The target is a MerR family transcriptional regulator from Actinomycetes.

Target sequence: MNATELLATDRRAAIAAHHPELEPIDPDLLCLLELPDDLPEQLSIAEASELTGLTAHTLRYYERIGLVDVRRDTAGYRSYDRRAMARIVFISRLRASGMPIGTISHYLELVLEGDHTAPQRLALMQEHRDRIQRQLRDLQLALAVTDYKITVYGGTAAP

Starting nanobody, numbered sequentially: QVQLVESGGGLVQAGDSLRLSCAASGRTYDLLAMGWFRQAPGKERERVASILDFTDRTDYADSVKGRFTISRDNAKRTLYLQMNTLKPEDTAVYYCAAEGFYFGTYWGQGTQVTVSS

A model of the two together, with the target as the first chain:
């Protein structure tokens, strides 16, 4: 077992030990947190846009509001390295789960300010959890209605 | 996960400068922020300086503003704390810390800084 595999094993064990009340997180879901191994060392804004599914406008917006530092190459064009891409993917996933951009900014400010903001950060996470639970409930209803309609039209809804 | 190793501590006189280093290894792509904390004997650990992983935004405790500078070298995966105009009140064990969104905070073992009057 190489050092990378050992570290990945330690991370999963640490997560499980700290959150015994949680169902084990599917390892395939945890892999969504990682960038592809074959990612180019530097990406143009067009390449970053294609890989993330975000528009070039959104990528420039993240830079403009200070959520991501983006370097320039020798010709003056934006150049996204692995670190910048990881940050963009992280932000995009939070937004996709319903966290407003202003809340993401506020959370990062609280992290920067240190440990005394832990109660405020807890409140932000509790509020976000409630938002996610509402989304899950809405999707469960939509799936149930869809399954019902499939059955009404003579199909078989799969589990 | 992330391992942090501090270096650069030592015994200095009031008014001297000292530079701390923190070498980070392992999975550093998931970090939100890094920082320096200190703990003097009989006191609670306090934040000294912090820097966001996403940008160059920094923040400092009031007691060190204008004297200390946090910085990082992403190529070397190293965090620095430049400490100028040191005072006896700065005497403490200094810890490097790294915070992630999907995990808690990783801490180094600490490095002793002692400032004699």
């Amino acid at each position: 077992m190489n050092a990378t595999e050992l570290l990945a094993t330690d991370r999963r064990a640490a997560i499980a030990a700290h959150h015994p009340e949680l169902e084990p997180i599917d390892p395939d879901l945890l892999c969504l947190l990682e960038l592809p191994d074959d990612l180019p060392e530097q990406l143009s804004i067009a390449e970053a846009s294609e890989l993330t599914g975000l528009t070039a406008h959104t990528l420039r917006y993240y830079e403009r509001i200070g959520l991501v530092d983006v370097r320039r190459d020798t010709a003056g064009y934006r150049s996204y390295d692995r670190r910048a891409m990881a940050r963009i993917v992280f932000i995009s996933r939070l937004r996709a789960s319903g966290m407003p951009i202003g809340t993401i900014s506020h959370y990062l400010e609280l992290v920067l300010e240190g440990d005394h903001t832990a109660p405020q950060r807890l409140a932000l996470m509790q509020e976000h959890r409630d938002r996610i639970q509402r989304q899950l409930r809405d999707l469960q209803l939509a799936l149930a209605v869809t399954d019902y309609k499939i059955t009404v039209y003579g199909g078989t809804a799969a589990p | 996960q992330v391992q942090l190793v501090e270096s650069g501590g030592g015994l200095v006189q009031a008014g001297d400068s000292l530079r701390l280093s923190c070498a980070a290894s392992g999975r550093t792509y998931d970090l939100l922020a890094m920082g320096w904390f200190r703990q003097a004997p009989g006191k609670e650990r306090e934040r000294v300086a912090s820097i966001l992983d996403f940008t160059d935004r920094t923040d400092y405790a009031d007691s060190v503003k204008g004297r200390f500078t946090i910085s990082r070298d992403n190529a070397k995966r190293t965090l620095y704390l430049q400490m100028n105009t040191l005072k006896p009140e700065d005497t403490a064990v200094y810890y490097c810390a790294a915070e992630g969104f999907y995990f808690g905070t990783y801490w180094g073992q600490g490095t002793q800084v002692t400032v004699s009057s």

Every structure and binding verdict here comes from prediction, not measurement.

## Glutamine at 102

Q: The binder's Y102, in CDR3, rests against target L33 and F90. What does Y102->Q do?

A: The predicted effect is strongly negative, and no reliable pose emerges. A polar amide probably cannot replace a ring on this hydrophobic patch.

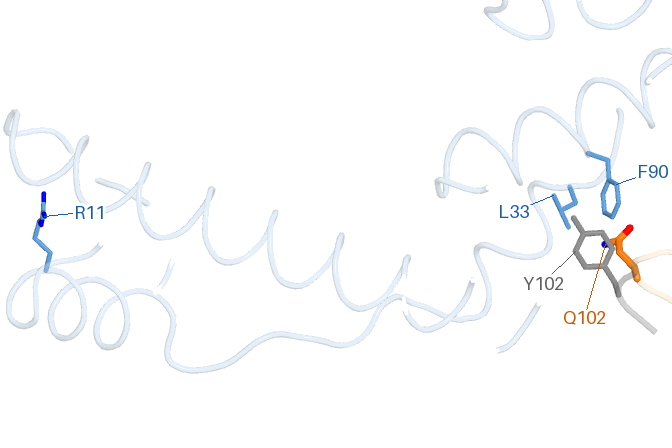
Y102->Q near target R11, L33 and F90, with the old side chain gray, the new orange and target residues blue. Here and below, any dashes link polar atoms that lie close in one sampled model; the discussion ignores those that don't recur across predictions.

## Across CDR1 and CDR2

Q: Binder Y29 grazes target A86, S50 hydrogen-bonds to target L112's backbone, T55 lines the target's G66–D69 loop, and D56's backbone bonds to D69. How does Y29->F/S50->T/T55->A/D56->R fare?

A: This variant cannot be placed with confidence, and its predicted effect is sharply negative. No single edit can be blamed.

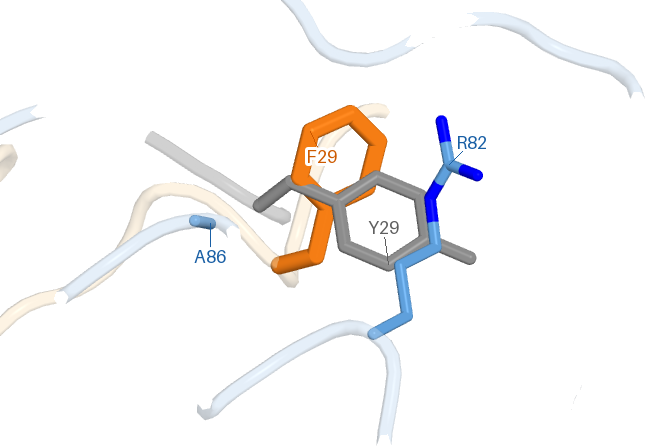
Y29->F beside target R82 and A86.

## Tryptophan at 53

Q: CDR2's D53 forms salt bridges with target R83 and R87. What about D53->W?

A: Strongly negative is the prediction, with no dependable pose. Lost charge or added bulk could be responsible.

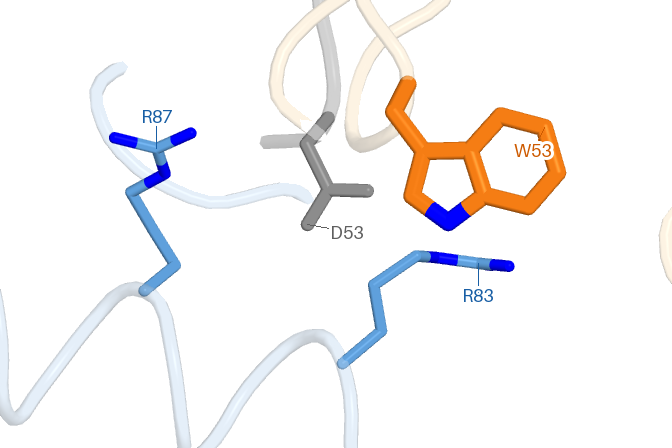
D53->W with target R83 and R87.

## Across CDR2 and CDR3

Q: Binder F54 contacts target D69, R87, F90, I91 and L108; T55 lines the target's G66–D69 loop; D59 touches target L112; and F101 meets target F90, L94, Y107 and M125. What follows from F54->I/T55->K/D59->K/F101->L?

A: The predicted effect is positive, and this variant replaces the start as the template. In a shifted pose, I54 touches target L67, K55's backbone bonds to target D69, K59 pairs with target E113, and L101 meets target A86 and F90. Better charge matching may help, though the edits are not separated here.

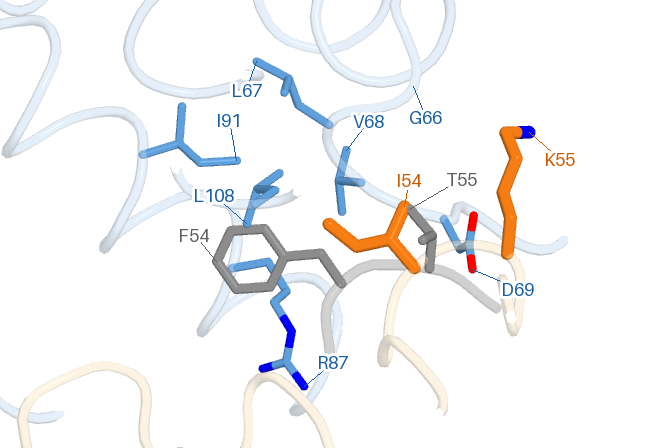
F54->I/T55->K among target G66–D69, R87, I91 and L108.

## Positions 53–55 and 102

Q: Binder D53 pairs with target R83 and R87, I54 and K55 engage target L67 and D69, and Y102 touches target R11 and F90. Where does D53->Y/I54->N/K55->H/Y102->M lead?

A: To a large negative predicted effect and no trustworthy pose. Another ring at 53 is one suspect among four edits.

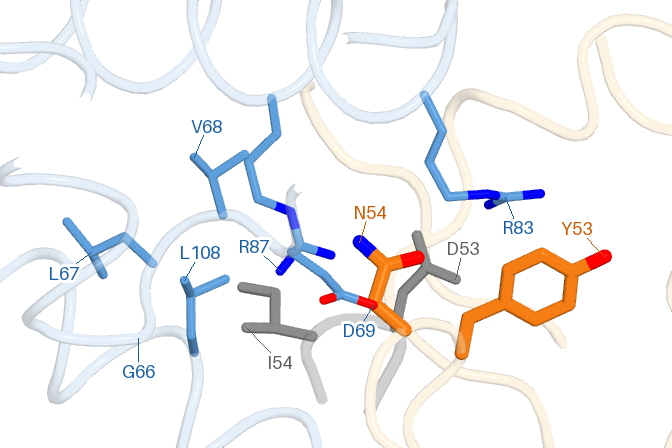
D53->Y/I54->N near target G66–D69, R83 and R87.

## Threonine at 51

Q: I51, in CDR2, only brushes target L112. Does I51->T matter?

A: Its predicted effect is strongly positive, so T51 joins the template. Its own minimal contact does not explain this. Binder L52 gains a backbone bond to target R87 and contact with target L112, and framework F37 reaches target G114, while D53 loses its bridge to R87. The benefit may be indirect.

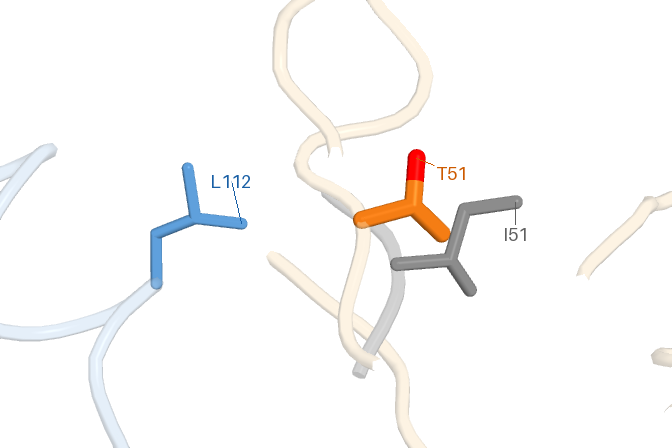
I51->T beside target L112.

## Serine at 30

Q: CDR1's D30 makes a salt bridge with target R11. What happens with D30->S?

A: The prediction is essentially unchanged, and the template keeps D30. Serine finds no steady partner, but new contacts, including binder T28's backbone bond to target R83, may compensate.

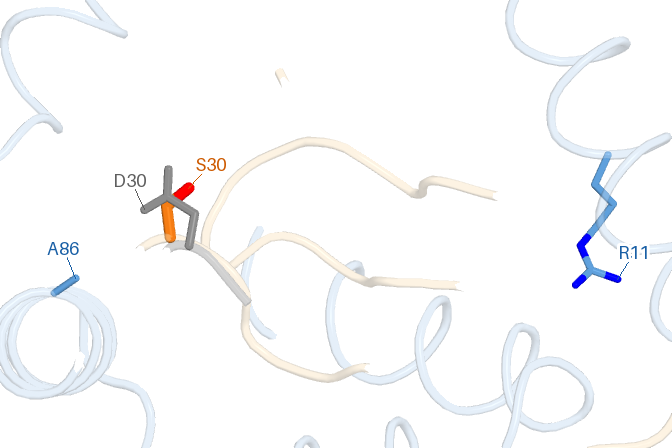
D30->S with target R11 and A86.

## Tyrosine at 53

Q: Binder D53 now pairs only with target R83. How does D53->Y fare alone?

A: The predicted effect is heavily negative, leaving the pose uncertain. Together with tryptophan, this suggests that large rings fit poorly here.

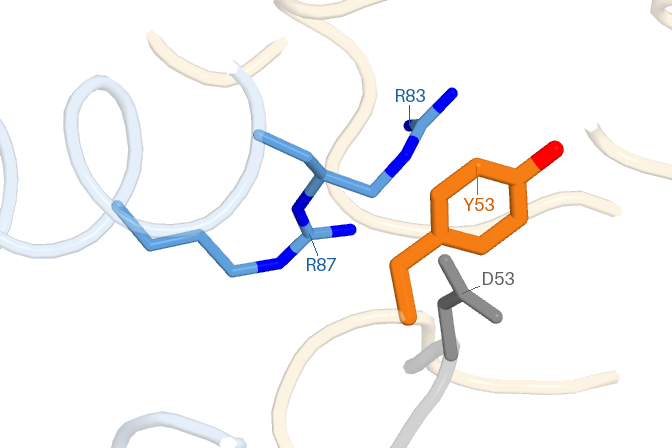
D53->Y near target R83 and R87.

## Asparagine at 53

Q: And D53->N, at that same bridge to target R83?

A: Neutral, by prediction, so D53 stays. Asparagine merely skims target D69 and R87. With the bridge apparently dispensable, size probably explains the aromatic results better than charge does.

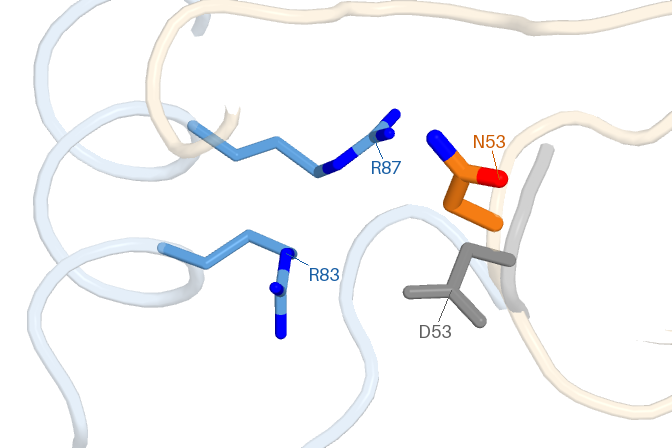
D53->N beside target R83 and R87.

## Phenylalanine at 54

Q: Binder I54 sits against target G66–D69 and R87. What if I54->F restores the starting residue?

A: A strongly negative effect is predicted. The ring keeps those partners except G66, so contacts explain little. Compact, branched isoleucine may suit the current pose better.

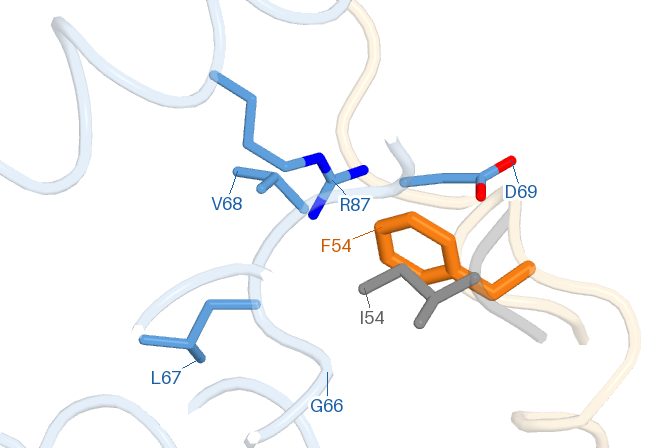
I54->F against target G66–D69 and R87.

## Histidine at 57

Q: CDR2's R57 bonds to target G66's backbone and pairs with target E109. What does R57->H change?

A: Little in the prediction, and the template stands. Histidine touches G66 but makes neither bond, suggesting that neither is essential.

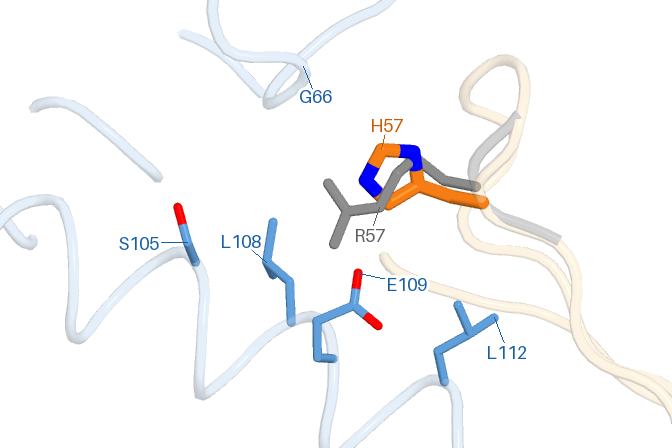
R57->H with target G66, E109 and L112.

## Methionine at 50

Q: S50, in CDR2, touches target L112 and hydrogen-bonds to its backbone. How about S50->M?

A: The predicted effect is neutral, and S50 remains. Methionine lies against target V111 and L112, while framework R47 bonds to L112's backbone, plausibly an even trade.

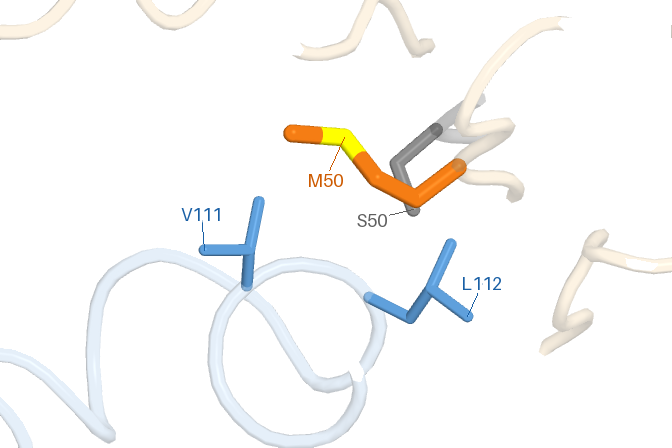
S50->M beside target V111 and L112.

## Tryptophan at 32

Q: CDR1's L32 nestles against target Y107, L108 and V111, and its backbone bonds to target R87. What comes of L32->W?

A: The predicted effect is negative. Tryptophan adds packing with target R87, F90 and I91 but leaves V111, and binder I54 loses R87. The larger side chain may disturb its neighbors' fit.

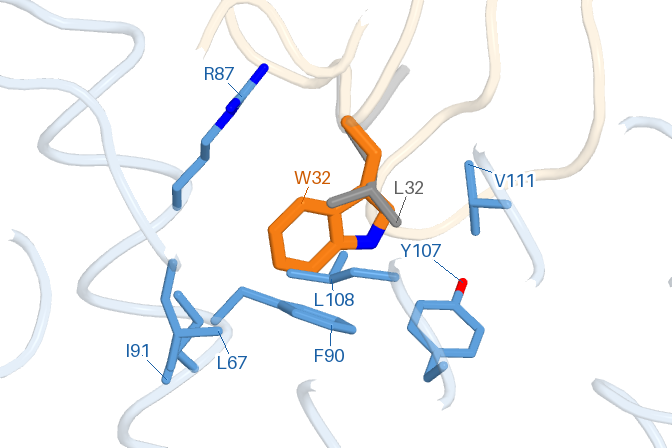
L32->W among target R87, F90, I91, Y107, L108 and V111.

## Serine at 29

Q: Y29, in CDR1, leans on target R82 and R83. What would you expect from Y29->S?

A: The prediction holds level, and the edit is not kept. Serine touches both arginines too, so the ring seems unnecessary.

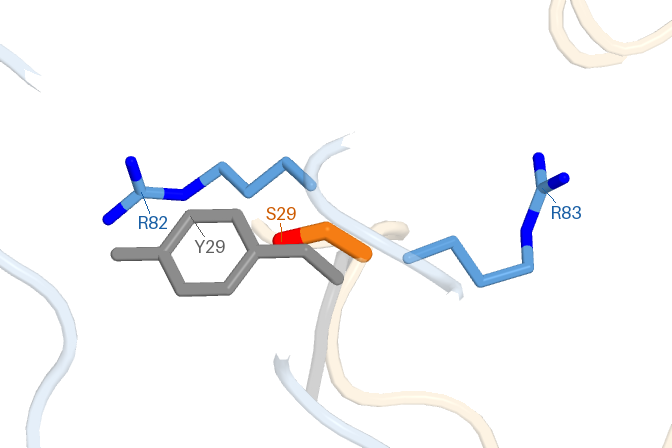
Y29->S with target R82 and R83.

## Serine at 101

Q: CDR3's L101 contacts target A86, R87 and F90. How does L101->S compare?

A: No real change is predicted, so L101 stays. Serine retains only F90, but binder Y29 gains target L35 and A86, perhaps offsetting the loss.

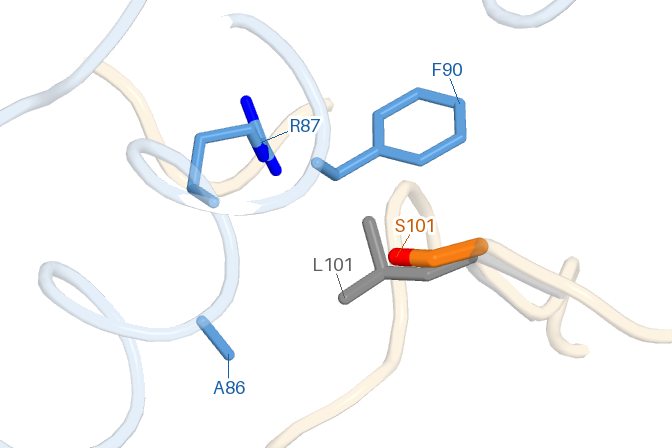
L101->S near target A86, R87 and F90.

## Serine at 55

Q: Binder K55 hydrogen-bonds through its backbone to target D69. What does K55->S do?

A: The predicted effect is large and negative. That bond disappears, binder I54 loses target L67 and D69, and binder D56 sits near the like-charged D69. Lysine may help position CDR2 and temper that repulsion.

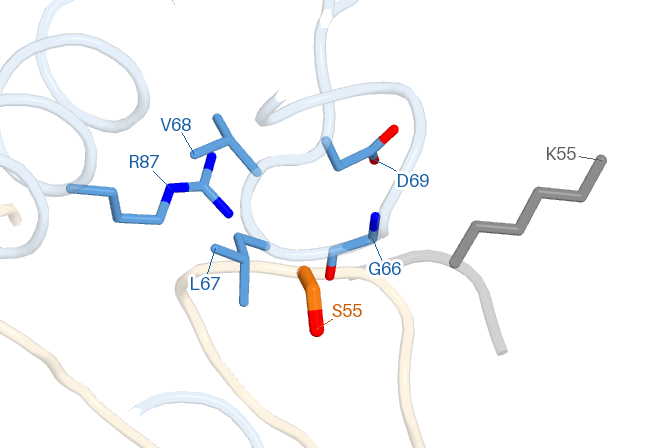
K55->S near target G66–D69 and R87, with the old binder laid onto the new pose.

## Phenylalanine at 102

Q: Binder Y102 now touches target L33 and F90 and hydrogen-bonds to target R93. What follows from Y102->F?

A: The predicted effect is positive, and F102 enters the template. It contacts target L33, V89, F90 and R93, while binder F103 gains target I25 and L30. Given glutamine's result, this patch probably prefers a nonpolar ring.

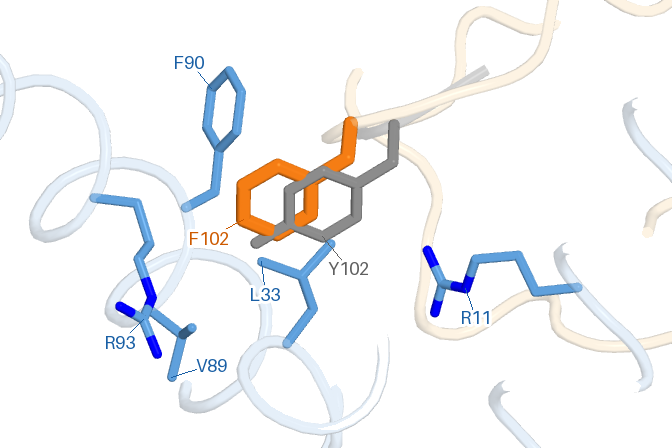
Y102->F among target L33, V89, F90 and R93.

## What the target wants

The best design carries I51->T/F54->I/T55->K/D59->K/F101->L/Y102->F. Its interface is confidently modelled, and the predicted effect relative to the start is strongly positive.

Final sequence: QVQLVESGGGLVQAGDSLRLSCAASGRTYDLLAMGWFRQAPGKERERVASTLDIKDRTKYADSVKGRFTISRDNAKRTLYLQMNTLKPEDTAVYYCAAEGLFFGTYWGQGTQVTVSS

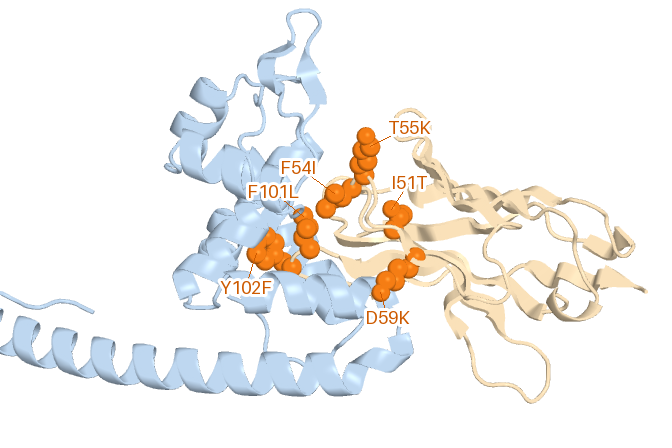
The final complex, target pale blue and binder pale orange, with side chains that differ from the start as orange spheres.

The predictions favor a closely fitted CDR2: threonine at 51, small polar aspartate or asparagine at 53, and isoleucine at 54 with lysine at 55 along the target's G66–D69 loop. Binder K59 complements target E109 and E113, though it is never tested alone. For the hydrophobic surfaces, they favor phenylalanine at 102 against target L33, V89 and F90, and leucine at 32 against target L108 and V111.

Binder positions 29, 30, 50, 57 and 101 each tolerate the single edit tried. The predictions argue against large rings at 32, 53 and 54, serine at 55, and glutamine at 102.